# Reshaping a nanobody against a stress-response A/B barrel protein

The starting design is a 115-residue nanobody that sits against a helix and neighboring loops of its target, a stress-response A/B barrel domain-containing protein from leotiomyceta. Every structure and binding outcome here comes from computation, with nothing measured in the lab.

Target sequence: MASKQIHRVTMFKIPSPVDQKRLIDLYRGLPDRALKDGKRYILSAAVGPTFDDARNQGYTLAAFTMFETEDDMKYYDEQCSEHAEIKKLARSLQIPKPMMVYFQNAL

Starting nanobody: QVQLQESGGGLVQPGGSLRLSCAASGSISSIDALGWYRQPPGKQREWVATISRSGSTKYADSVKGRFAISRDNAKNTVYLQMNDLKPEDTAVYYCNAYTPSLESWGQGTQVTVSS

Predicted starting complex, target first:
């Protein structure tokens, strides 16, 4: 039936390819490593450098994460240690704040 | 645990050239990314250039066309050829080797471009 899952897109303006790679490495295996109450809670994750395209607006890396509920995404933002490492690295890169949007599938 | 040592820095006039070398204590042939960063006076460290394992190169816009990065895996050395140097290129230059399991930084070499 219709999904209430949360789709989250985060995009970064990271000029250095090696810094992009550092961040990608923290996303690697994220659904397997990140736990809420001892259980996996991230339904899927994807991350990659953006292709060269005039419409990319300077964003160089895109990440996708999916959650069963908004409460799971709140845990991701506020308590997840794996996500905290991602945020710590991103802050150290001295880049503009990433763009983040989240939504439920309307189809 | 590769140790890195930069050399080749110094004082140069605007428009001049320098070649930086970064000697590694071990094999660099399997290293995912080798590169150069710099820290200008009073500013944060910024990326300059990267060379991949396959030899593909990328440059920051501020140095593109003037700087060239290269690697010599047989000598375990990375180079940065710097041409048409400008006062804004004044910085401590750091060599960097990145792998998912271990990242190494050199101690840095000072480049000063003074009119």
């Amino acid at each position: 039936m219709a999904s209430k899952q949360i789709h989250r897109v985060t995009m970064f303006k990271i000029p250095s390819p090696v810094d992009q790679k550092r961040l990608i490495d923290l996303y690697r295996g994220l659904p397997d490593r990140a736990l809420k109450d001892g259980k996996r809670y991230i339904l899927s994750a994807a991350v990659g450098p953006t292709f060269d395209d005039a419409r990319n607006q300077g964003y160089t890396l895109a990440a996708f994460t999916m959650f069963e509920t908004e409460d799971d995404m709140k845990y991701y933002d506020e308590q997840c240690s794996e996500h905290a490492e991602i945020k710590k690295l991103a802050r150290s890169l001295q880049i503009p704040k990433p763009m983040m949007v989240y939504f439920q599938n309307a189809l | 645990q590769v140790q890195l040592q930069e050399s080749g820095g110094g004082l140069v006039q605007p428009g001049g050239s320098l070649r930086l070398s970064c000697a590694a204590s071990g094999s660099i042939s399997s290293i995912d990314a080798l590169g150069w960063y710099r820290q200008p006076p009073g500013k944060q460290r910024e990326w300059v250039a990267t060379i991949s394992r396959s030899g593909s190169t990328k440059y920051a816009d501020s140095v593109k066309g003037r700087f060239a990065i290269s690697r010599d895996n047989a000598k375990n050395t990375v180079y940065l050829q710097m041409n048409d140097l400008k006062p804004e290129d004044t910085a401590v230059y750091y060599c960097n080797a990145y792998t998912p399991s271990l990242e190494s930084w050199g101690q840095g070499t000072q480049v000063t471009v003074s009119s």

Residues are numbered sequentially along each chain, not by an antibody scheme.

The target's helix presents Pro17, Val18, Asp19, Lys21, Arg22 and Asp25. From the nanobody's CDR3, Tyr98 lies across Val18, Lys21 and Arg22 and hydrogen bonds to Asp25, which Pro100 also touches. The nanobody's Asn96 and Glu103 both engage Arg22, while Ala33 in CDR1 meets Val18 and Lys58 in CDR2 meets Pro17.

In the framework, Trp47 covers the target's Pro15, Ser16 and Pro17. Framework Tyr37 hydrogen bonds to Ser16, Asp19 and Arg22, and Gln44 to the target's Gln94 in a separate loop.

Each trial is compared with the parent sequence, meaning the best design so far.

## P100Y

Is P100Y likely to reinforce the interaction with the target? No, it is predicted to undermine it. The nanobody's Pro100 rests against the target's Asp25, but with tyrosine there the complex cannot be placed reliably. Proline restricts the backbone, so its removal may loosen CDR3.

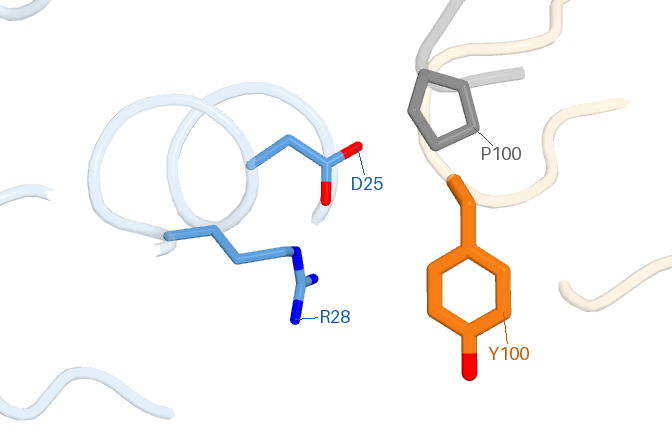
P100Y near the target's Asp25 and Arg28, with the old side chain in gray, the new one in orange and target residues in blue. Throughout, dashed lines are the polar contacts of just the one model drawn; the text goes by what most predictions agree on, which may be fewer bonds.

## Y98D

Which binds more strongly, Y98D or the parent sequence? The parent, according to the prediction. Its Tyr98 spans the target's Val18, Lys21 and Arg22 and bonds to Asp25, whereas the variant has no dependable pose. Aspartate might seem to suit the two basic residues, but it offers little packing surface and could repel Asp25.

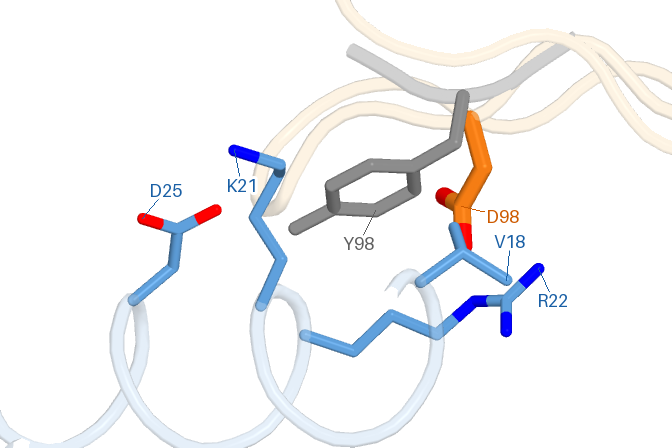
Y98D laid onto the parent's pose, with the target's Val18, Lys21, Arg22 and Asp25.

## D32Y + Y98L

Is D32Y + Y98L beneficial, detrimental or neutral? It is computed to be detrimental. In the parent, CDR1's Asp32 only grazes the target's Lys21, while Tyr98 contacts a long stretch of helix. Leucine cannot supply Tyr98's hydrogen bond, but with two substitutions and an uncertain pose, the blame cannot be assigned.

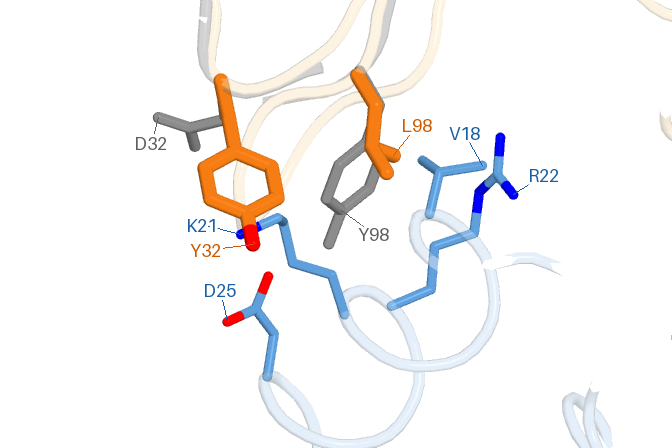
D32Y + Y98L laid onto the parent's pose, with the target's Val18, Lys21, Arg22 and Asp25.

## Y98V + E103F

Would Y98V + E103F be worth keeping? No, predicted binding declines. Both of the nanobody's original residues contact the target's Arg22, Tyr98 by packing and Glu103 through a salt bridge. Neither replacement has a polar group, which may be why no clear binding arrangement emerges.

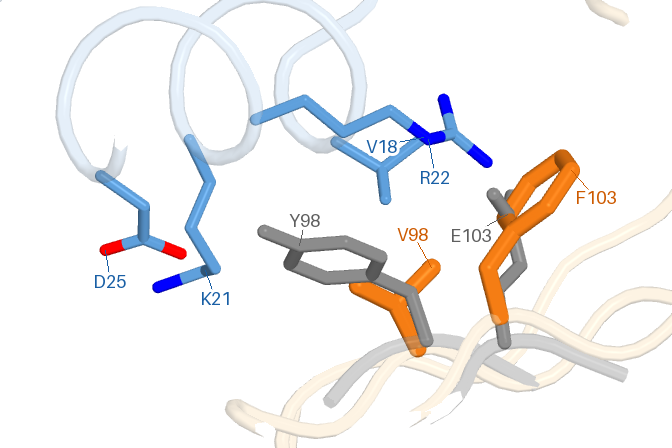
Y98V + E103F laid onto the parent's pose, with the target's Val18, Lys21, Arg22 and Asp25.

## L102D + E103L

How does L102D + E103L compare with the parent sequence? It probably underperforms. The nanobody's Leu102 has no consistent target contact, so this pair moves CDR3's negative charge away from a position that pairs with the target's Arg22. The variant's placement is uncertain, and nothing suggests that the new aspartate takes over that role.

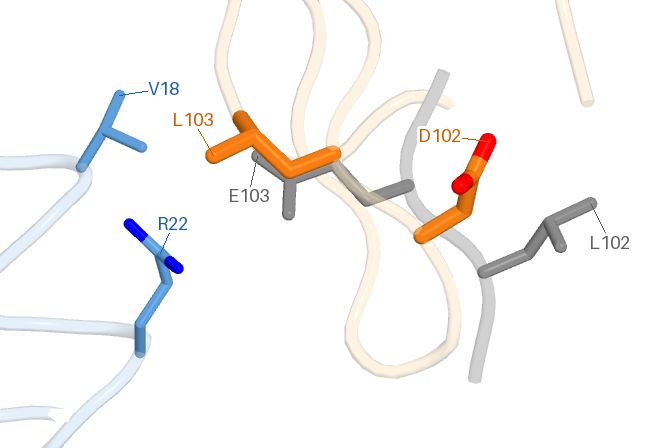
L102D + E103L beside the target's Val18 and Arg22.

## E103Y

What should we expect from E103Y? Expect stronger binding, probably. The nanobody's Glu103 forms a salt bridge with the target's Arg22, and tyrosine instead both hydrogen bonds to that arginine and packs against it.

Elsewhere, the nanobody's Tyr37 gains packing on the target's Ser16, and its Thr50 on Pro17. However, Tyr37 loses its hydrogen bonds to Asp19 and Arg22, and Gln44 loses its bond to the target's Gln94, so the contacts only partly explain the gain. E103Y joins the parent sequence.

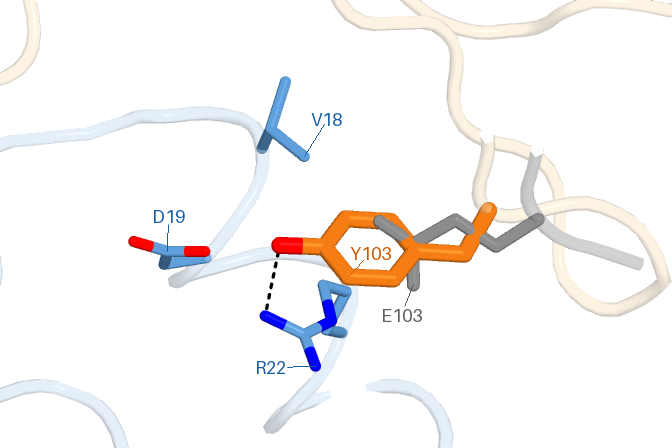
E103Y beside the target's Val18, Asp19 and Arg22.

## Y103F

Is Y103F likely to strengthen the interaction? No, it is predicted to weaken it. Phenylalanine keeps the ring of the nanobody's Tyr103 but lacks the hydroxyl, and the model no longer settles on a pose. This suggests that the hydrogen bond to the target's Arg22 matters and that a ring alone is not enough.

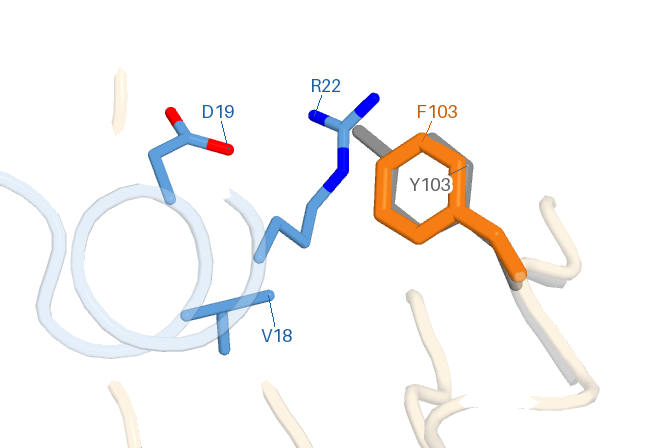
Y103F beside the target's Val18, Asp19 and Arg22.

## P100V

Does P100V or the parent sequence bind more strongly? The parent is predicted to. Its Pro100 now only brushes the target's Asp25, yet the similarly sized valine leaves the pose in doubt. So faint a contact hardly explains the loss; as with P100Y, proline's effect on loop shape may be the reason.

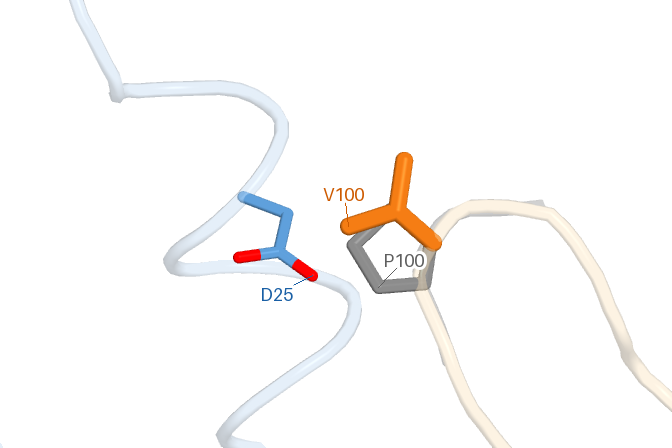
P100V beside the target's Asp25.

## Y103R

Would Y103R help, hurt or make no difference? It is predicted to hurt badly. The nanobody's Tyr103 bonds to and packs against the target's Arg22, and the variant yields no trustworthy pose. Arginine would put one positive charge beside another, so repulsion is a plausible cause.

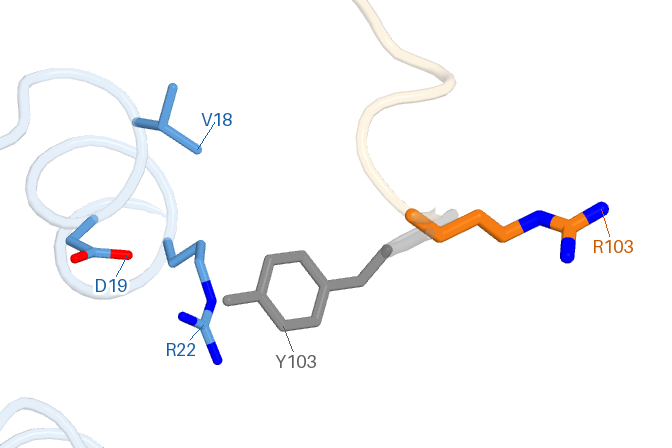
Y103R beside the target's Val18, Asp19 and Arg22.

## D32E + Y98T

Is D32E + Y98T worth adopting? No, computed binding falls sharply. The nanobody's Asp32 lies against the target's Lys21 in this parent, and glutamate preserves its charge. Threonine retains a hydroxyl at position 98 but is probably too short to span Val18 to Asp25. The pose is unresolved, and the two effects cannot be separated.

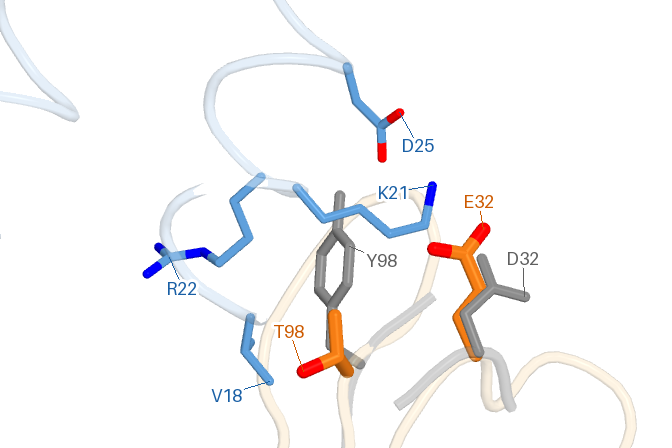
D32E + Y98T laid onto the parent's pose, with the target's Val18, Lys21, Arg22 and Asp25.

## Y98I

How does Y98I fare against the parent sequence? It probably falls far short, and it cannot be positioned with confidence. Isoleucine is hydrophobic enough to suit the target's Val18, but it lacks tyrosine's flat face for Lys21 and Arg22 and cannot donate a side-chain hydrogen bond to Asp25.

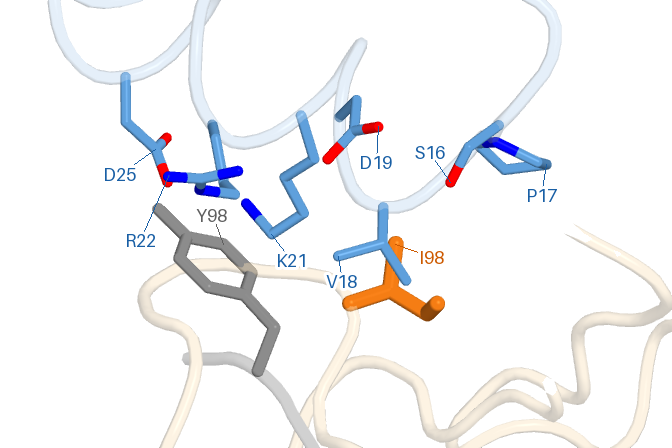
Y98I laid onto the parent's pose, with target residues including Val18, Lys21, Arg22 and Asp25.

## Y98M + Y103L

What would Y98M + Y103L do against the target? Expect much weaker binding. The nanobody's two tyrosines both pack against the target's Arg22, with Tyr98 hydrogen bonding to Asp25 and Tyr103 to Arg22 itself. The replacements give up both rings and both hydroxyls, and no convincing pose remains. Either loss could contribute.

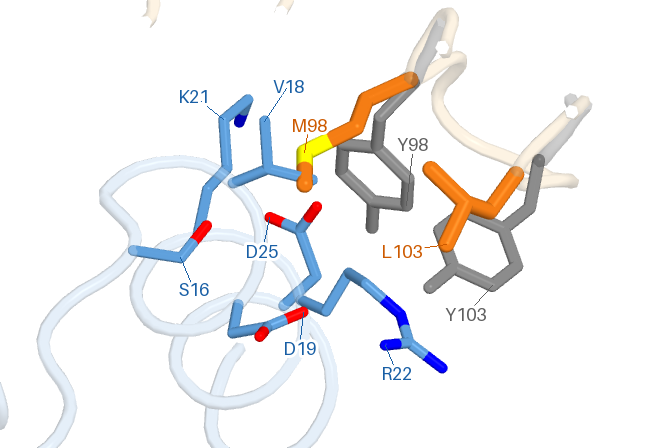
Y98M + Y103L laid onto the parent's pose, with target residues including Val18, Lys21, Arg22 and Asp25.

## Y98L

Is Y98L on its own likely to reinforce the interaction? No, it is predicted to undermine it severely, again without a reliable pose. Leucine is damaging here even with the nanobody's Asp32 intact. As with isoleucine, hydrophobic bulk seems a poor replacement for Tyr98's packing along the target's helix and its bond to Asp25.

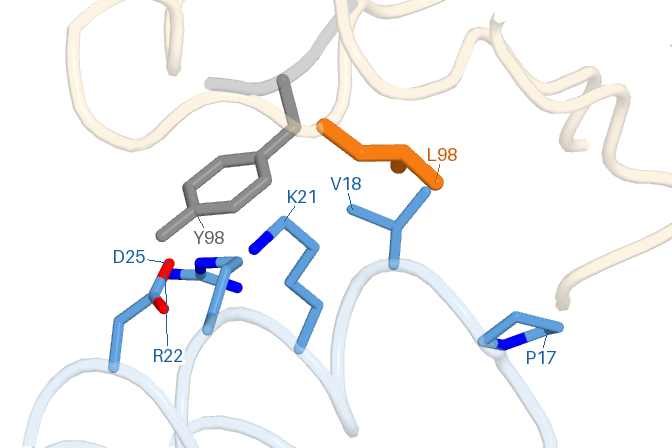
Y98L laid onto the parent's pose, with the target's Pro17, Val18, Lys21, Arg22 and Asp25.

## Y98H

Which ranks higher, Y98H or the parent sequence? The parent, by a wide margin in predicted binding. Histidine is aromatic and can hydrogen bond, yet the variant finds no secure placement. Its smaller ring may be unable to cover the target's Val18, Lys21 and Arg22 while also reaching Asp25, as tyrosine does.

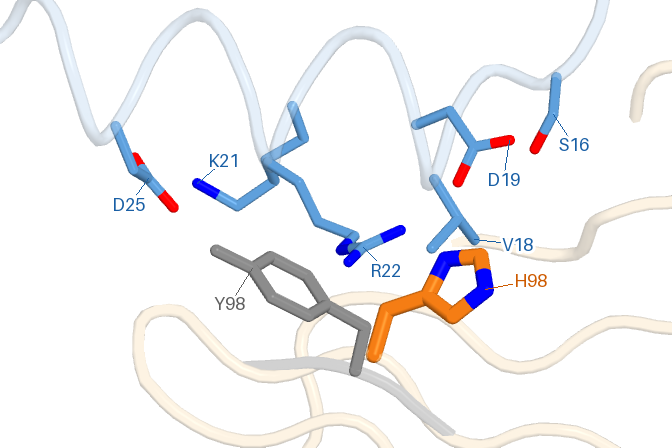
Y98H laid onto the parent's pose, with target residues including Val18, Lys21, Arg22 and Asp25.

## A33F + T50F

Is A33F + T50F beneficial, detrimental or neutral? It is computed to be beneficial. In CDR1, Ala33 hardly reaches the target's Val18, whereas Phe33 packs against Pro17, Val18 and Lys21. In CDR2, Thr50 touches only Pro17, while Phe50 covers Val18 too. The nanobody's Tyr37 also regains its hydrogen bond to Asp19, and its Tyr98 adds packing on Asp25.

The rings probably bury a nonpolar patch that the smaller residues leave partly open, though neither is tried alone. Both substitutions enter the parent sequence.

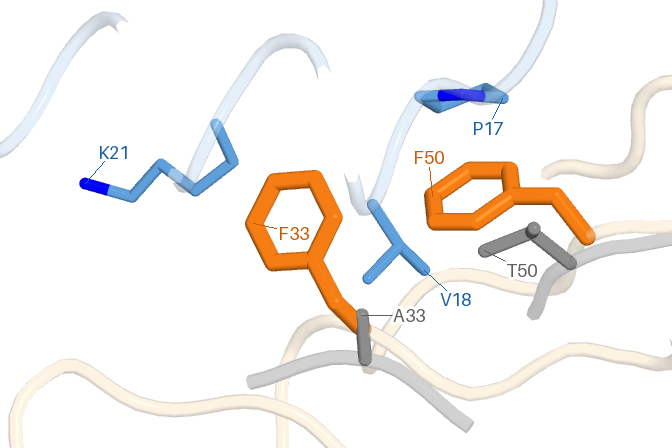
A33F + T50F beside the target's Pro17, Val18 and Lys21.

## R53S + Y103D

Would R53S + Y103D be worth keeping? Yes, predicted binding improves. Asp103 trades tyrosine's packing and hydrogen bond for a salt bridge with the target's Arg22. The nanobody's Tyr37 and Asn96 also gain hydrogen bonds to that arginine, and Tyr37 packs against the target's Asp19.

Aspartate's short side chain may leave room for this polar network. CDR2 position 53 has no lasting target contact as either arginine or serine, but an indirect contribution remains possible. Both substitutions are carried forward.

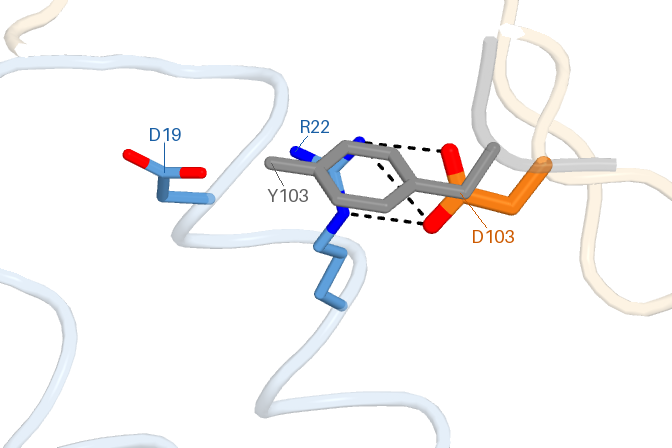
Y103D, from the R53S + Y103D pair, beside the target's Asp19 and Arg22.

## F33T + P100Q

How does F33T + P100Q measure up to the parent sequence? It probably underperforms. The nanobody's Thr33 still touches the target's Val18 and Lys21 but loses phenylalanine's contact with Pro17. In CDR3, Gln100 gives up proline's packing on the target's Asp25 and finds no regular partner. Either change could account for the decline.

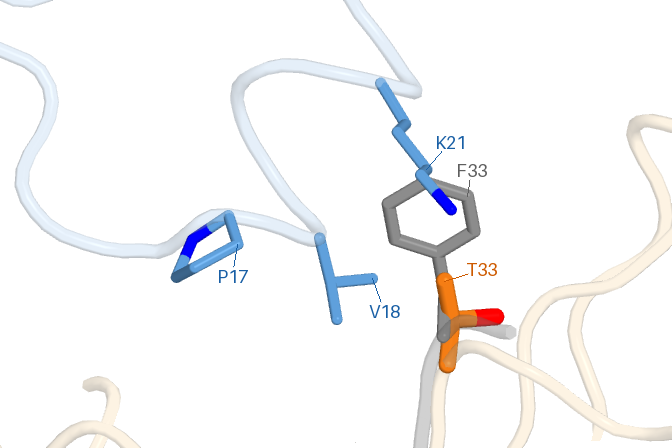
F33T, from the F33T + P100Q pair, beside the target's Pro17, Val18 and Lys21.

## F50W + Y98Q

What should we expect from F50W + Y98Q? Expect far weaker binding, with no well-defined pose. Tryptophan enlarges the ring that meets the target's Pro17 and Val18, while glutamine removes the one lying along Val18, Lys21, Arg22 and Asp25. The other results at position 98 make Y98Q the likelier cause, but F50W is not tested separately.

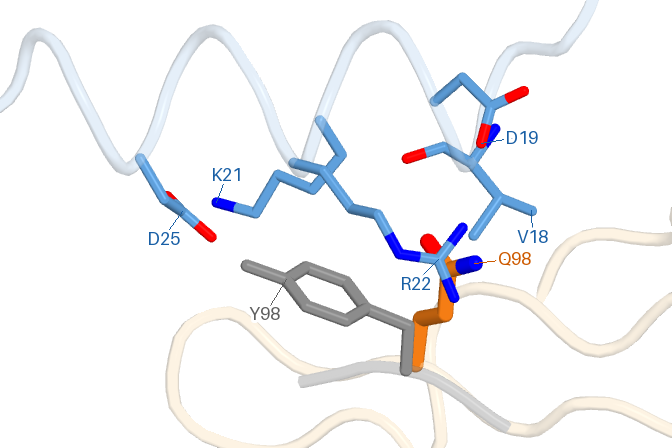
Y98Q, from the F50W + Y98Q pair, laid onto the parent's pose with the target's Val18, Asp19, Lys21, Arg22 and Asp25.

## The resulting design

The best design overall carries A33F + T50F + R53S + E103D relative to the start. It is predicted to bind far better than the starting nanobody, although confidence in its modelled interface is only moderate.

Final nanobody: QVQLQESGGGLVQPGGSLRLSCAASGSISSIDFLGWYRQPPGKQREWVAFISSSGSTKYADSVKGRFAISRDNAKNTVYLQMNDLKPEDTAVYYCNAYTPSLDSWGQGTQVTVSS

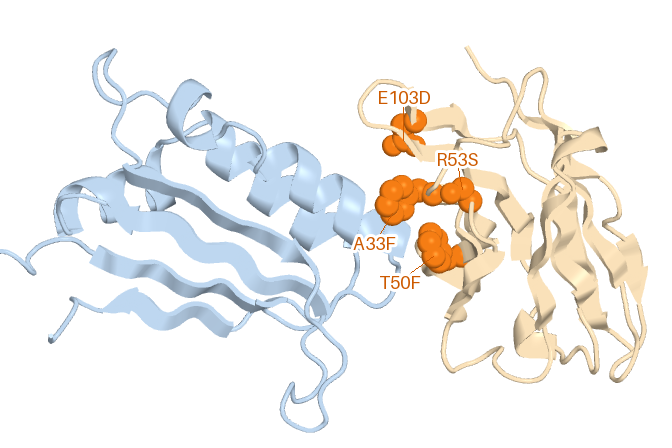
The whole final complex, with the target in pale blue, the nanobody in pale orange and side chains that differ from the start as orange spheres.

## What this target wants from a binder

The predictions favor tyrosine at nanobody position 98, where it packs along the target's helix and hydrogen bonds to Asp25. They also favor aromatic cover over the target's Pro17 and Val18, supplied jointly by Phe33 and Phe50.

At nanobody position 103, they favor a side-chain oxygen that can engage the target's Arg22. Tyrosine outranks the starting glutamate, and the best design uses aspartate, supported by Tyr37 and Asn96. Framework Trp47 covers the target's Pro15 to Pro17, and framework Gln44 and Arg45 meet its Gln94, though no trial varies these positions.

The predictions argue against replacing the nanobody's Tyr98 or Pro100, since every variant that does so falls behind its parent. They also disfavor a purely nonpolar side chain at position 103, and especially a positive one facing the target's Arg22.